Minibinder design against BJcuL

The target is the C-type lectin BJcuL from Bothrops jararacussu.

Target sequence: NNCPQDWLPMNGLCYKIFNELKAWKDAEMFCRKYKPGCHLASIHLYGESPEIAEYISDYHKGQSEVWIGLCDKKKDFSWEWTDRSCTDYLSWDKNQPDHYQNKEFCVELVSNTGYRLWNDQVCESKNAFLCQCKF

Starting binder: GERELRRLVERIARGENVVENIKRGIRVVRRMEEFQLQNIYSLVLRDVYHQLPEKDRERVWEIVMEYRGSYKVVLLKVFEFAYEVLRQ

All structures and outcomes here were computed rather than measured, and real binding may differ.

Trial 1. With Y49W and R68N, the binder was predicted to bind far more loosely than the starting design. Binder Y49 had rested against target D76 and F77, and binder R68 against target D98 and Y100. The variant could not be placed reliably, so neither the larger ring nor the shorter side chain could be singled out.

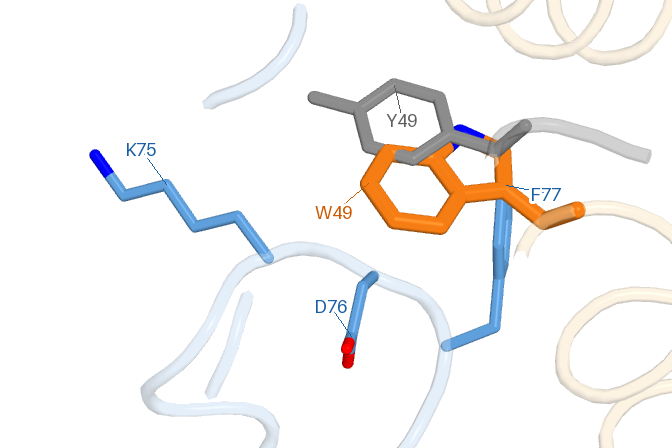
Y49W near target K75, D76 and F77, with the old side chain gray, the new one orange and target residues blue. In every panel, a dashed line is a polar contact in that particular model; the text goes by what most predictions agree on, which may be fewer bonds.

Trial 2. Judged against the best design so far, S42Y, W61H and Y71L together conferred greatly diminished predicted binding. Binder S42 had hydrogen-bonded to target W79, W61 had lain against target K75, F77, H99 and N102, and Y71 had met target N95 and Q96. No dependable complex emerged to show which change mattered.

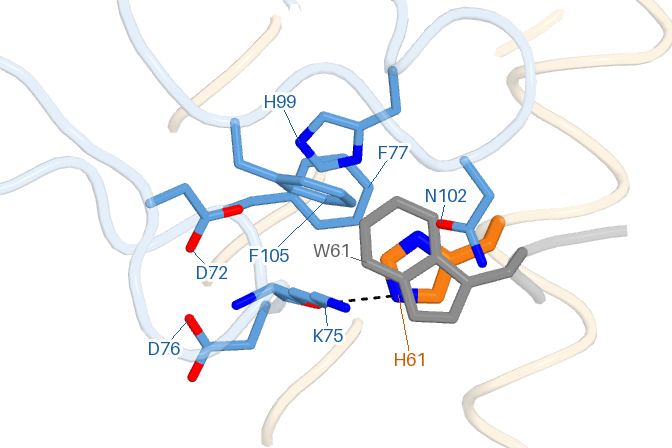
W61H near target K75, F77, H99 and N102.

Trial 3. Once L45I was introduced, binding was expected to fall sharply. Binder L45, in helix 3, had pressed against target F77, and the variant's position was uncertain. Isoleucine is just as hydrophobic but branches closer to the backbone, which suggests that shape matters beside this ring.

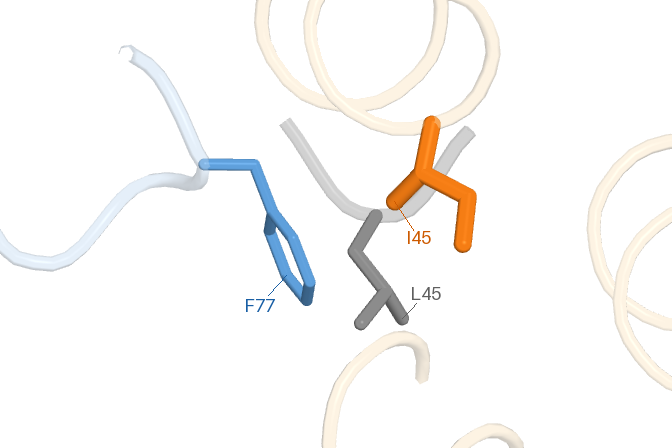
L45I beside target F77.

Trial 4. The W61Y variant looked, in the prediction, like a worse binder than the best design so far. The tyrosine, in helix 4, kept target F77, reached Y100 and hydrogen-bonded to the K75 backbone, but lost H99 and N102. Binder V64 also shifted from target F77 to D98. The smaller ring probably filled this space less well than tryptophan.

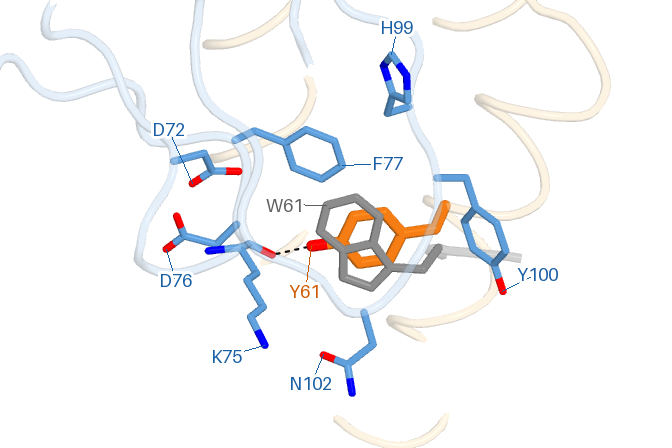
W61Y among target K75, F77, H99, Y100 and N102.

Trial 5. With S42Y alone, the binder was predicted to hold the target more loosely. The tyrosine lay against target W79 but gave up the serine's hydrogen bond to it. Binder Y71 gained contact with target P97, yet ring contacts apparently could not replace a small, well-placed hydroxyl.

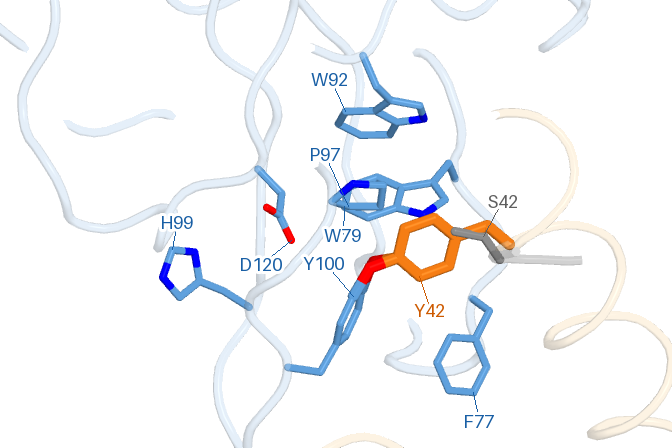
S42Y near target F77, W79, W92 and P97.

Trial 6. Judged against the best design so far, H50E conferred much weaker modelled binding. Binder H50 had touched target D76 and hydrogen-bonded to it. The variant had no trustworthy placement, but repulsion between the glutamate and that aspartate is a plausible cause.

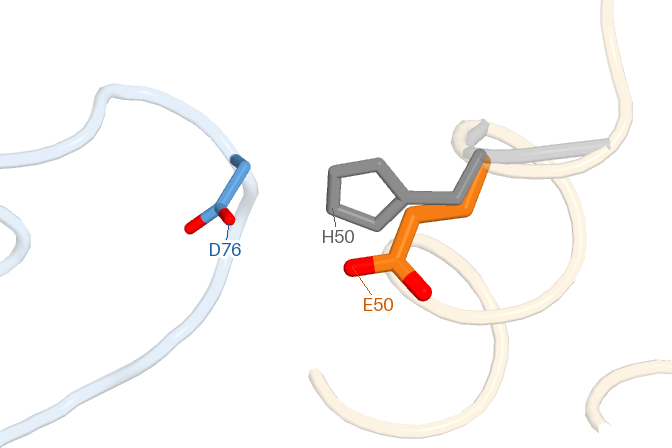
H50E beside target D76, with the variant laid onto the earlier design's pose.

Trial 7. Once Y49F and W61R were combined, binding was expected to decrease. Binder F49 kept the tyrosine's contacts with target D76 and F77. Binder R61 hydrogen-bonded to the target's K75 backbone but lost all of the tryptophan's packing. That loss is the likelier cause, though the mutations were not tested apart.

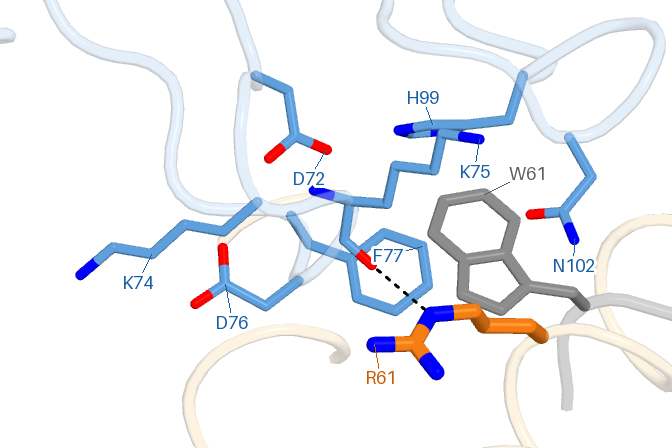
W61R near target K75, F77, H99 and N102.

Trial 8. The M65N variant looked like a better binder in the prediction and became the best design so far. The methionine, in helix 4, had leaned on target Y100, Q101 and N102. The asparagine stayed against Q101 and hydrogen-bonded to the backbone of H99, Q101 and N102, while binder N39 gained contact with target L90. A short amide seems to suit this loop's exposed backbone better than a hydrophobic chain.

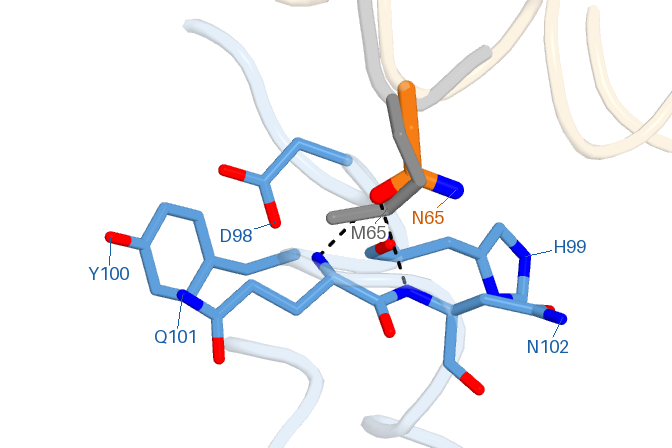
M65N beside target H99, Y100, Q101 and N102.

Trial 9. With R46M, Y49D and R68F added to the M65N design, binding was predicted to be far looser. Binder R46 had lain along target F77 and S78, and R68 now had a salt bridge to target D98, which phenylalanine cannot form. Y49D also swapped a ring for a negative charge near target D76. Any of these could have contributed, but the variant's pose was too uncertain to tell.

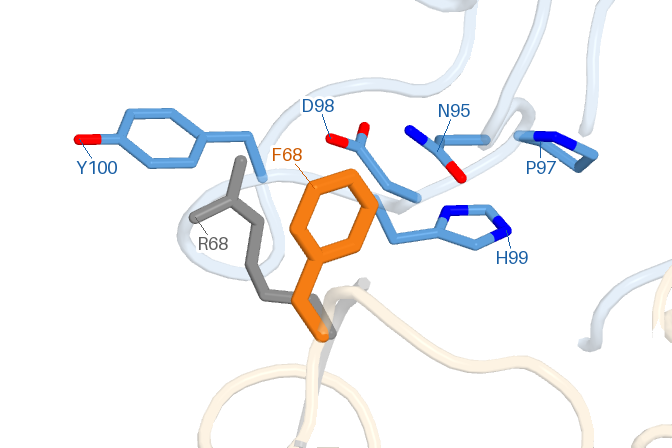
R68F near target D98 and Y100, with the variant laid onto the earlier design's pose.

Trial 10. Judged against the best design so far, A13G conferred essentially no change in predicted binding and was not kept. This binder position, in helix 1, had no lasting contact with the target as either residue.

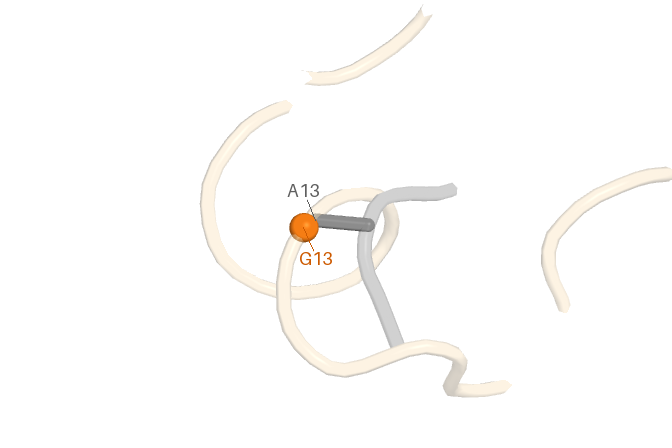
A13G, with no target residue close enough to draw.

Trial 11. Once V28A and L43D were added, binding was expected to increase, and both were carried forward. Neither binder position, in helices 2 and 3 respectively, consistently touched the target before or after. The contacts do not explain the gain, and neither mutation can be credited alone.

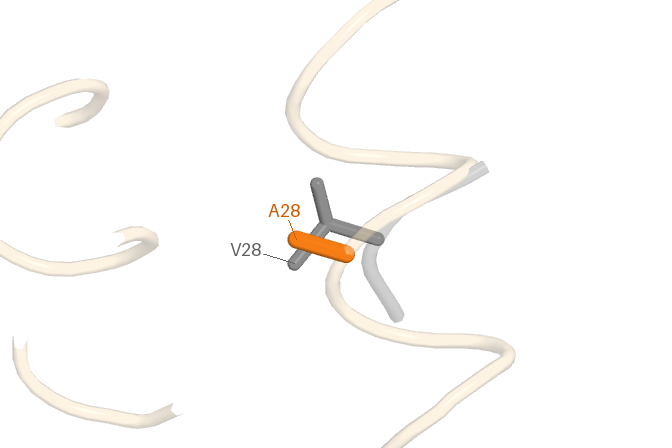
V28A, with no target residue close enough to draw.

Trial 12. The Y41R, S42N and W61H variant looked like a much worse binder in the prediction. Binder R41 traded a ring's contact with target P97 for a hydrogen bond to its backbone. Binder N42 bonded to target W79 and the F77 backbone. Binder H61 bonded to target H99, N102 and the K75 backbone, but lost F105, which the tryptophan had by then reached. Binder Q38 and N39 also came away from target W92 and L90, respectively. The added hydrogen bonds apparently did not make up for the lost packing.

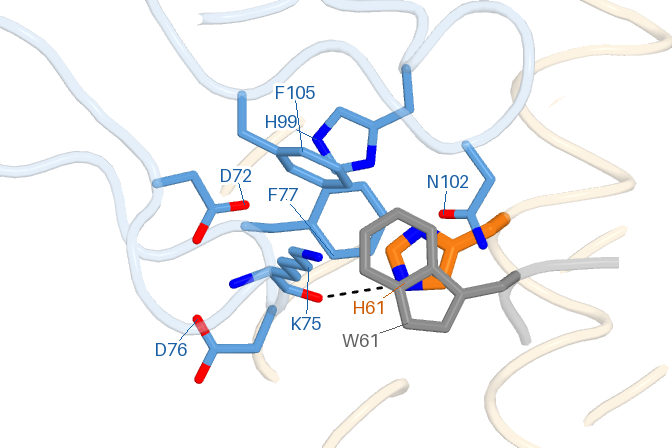
W61H among target K75, F77, H99, N102 and F105.

Trial 13. With H50Y, W61N and N65Y, the binder was predicted to bind far more loosely. These replaced the binder's hydrogen-bond partner for target D76, its broad ring against target F77, and its amide at the backbone of target Q101 and N102. No reliable pose was found, and the effects could not be separated.

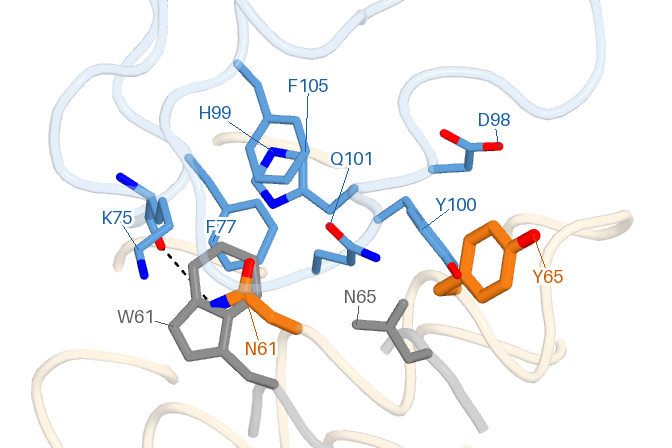
W61N and N65Y near target F77, H99, Y100 and Q101.

Trial 14. Judged against the best design so far, S42D, L45M and R46M conferred greatly diminished predicted binding. Binder D42 hydrogen-bonded to target W79 and H99, and the methionines kept the old contacts with target F77 and, for M46, S78. However, binder Q38, N39 and Y41 lost their packing against target W92, L90 and P97, respectively. Helix 3 may have sat less well, though no single mutation could be blamed.

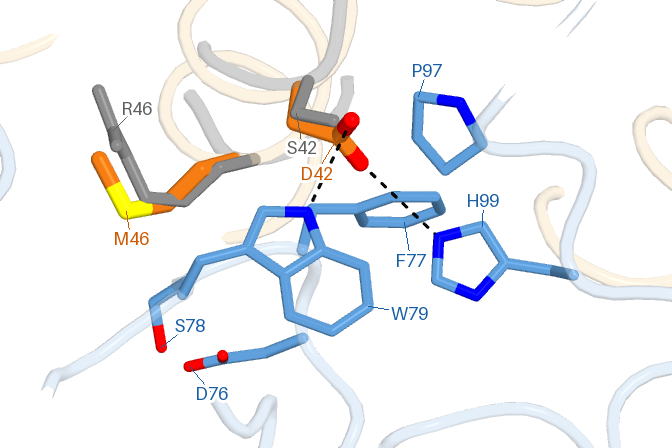
S42D and R46M near target F77, S78, W79 and H99.

Trial 15. Once Y41R, S42Q and R46A were introduced, binding was expected to drop steeply. The binder gave up its ring against target P97, its small hydroxyl at target W79 and its long side chain across target F77 and S78. The complex was too uncertain to show what took their place.

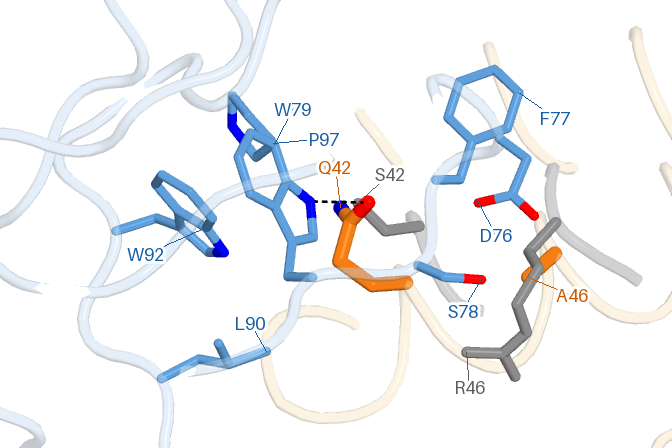
S42Q and R46A near target F77, S78 and W79.

Trial 16. The R30E, R57K and G69H variant looked like a better binder in the prediction, and all three mutations were kept. Binder positions 30 and 57, in helices 2 and 4, made no consistent target contact, and loop position 69 only grazed target N95 as either residue. The contacts leave this gain unexplained.

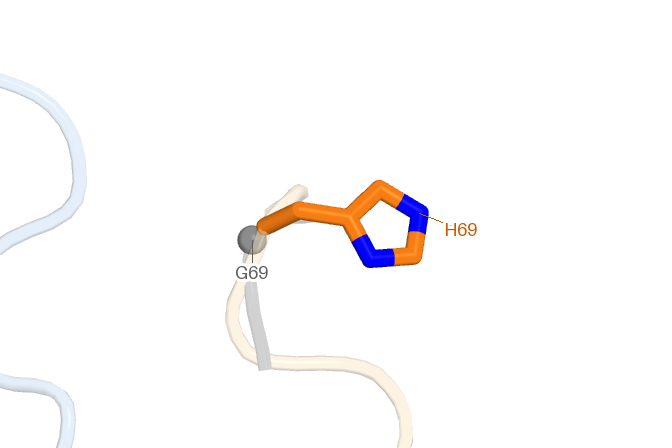
G69H, with no target residue close enough to draw.

The best design overall carried V28A, R30E, L43D, R57K, M65N and G69H. Its predicted binding was far better than the starting design's, and its interface was modelled with confidence.

Final binder: GERELRRLVERIARGENVVENIKRGIRAVERMEEFQLQNIYSDVLRDVYHQLPEKDKERVWEIVNEYRHSYKVVLLKVFEFAYEVLRQ

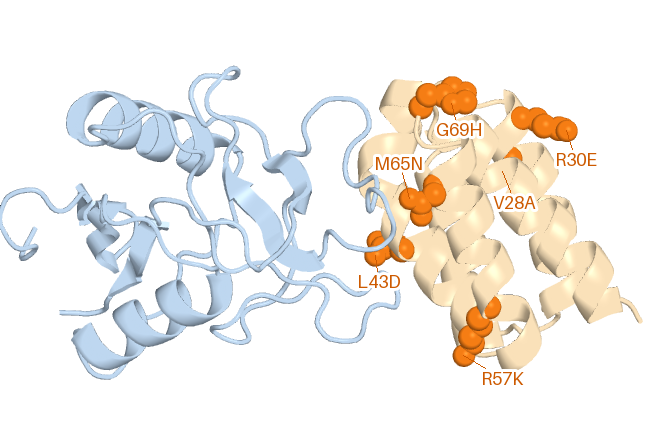
The whole final complex, with the target pale blue, the binder pale orange and side chains that differ from the start as orange spheres.

The predictions favor a binder that surrounds target F77 with well-fitted side chains: L45, R46 and Y49 from helix 3, and V60, W61 and V64 from helix 4. Leucine was preferred to isoleucine at binder position 45, and every variant lacking the broad tryptophan ring at 61 fared worse.

Around that core, they favor small or neutral polar partners: binder S42 for target W79, H50 for target D76, and N65 for target Q101 and N102. M65N was the only gain traced to a single mutation. Binder Q38, Y41, R68 and Y71 covered the target loop from W92 to Y100 and seem worth keeping, though none was changed alone.

The predictions argue against an acid facing target D76, a bulky ring at binder position 42, and trading aromatic packing for extra hydrogen bonds. They also favored some combinations of mutations with little or no target contact, for reasons the interface did not reveal.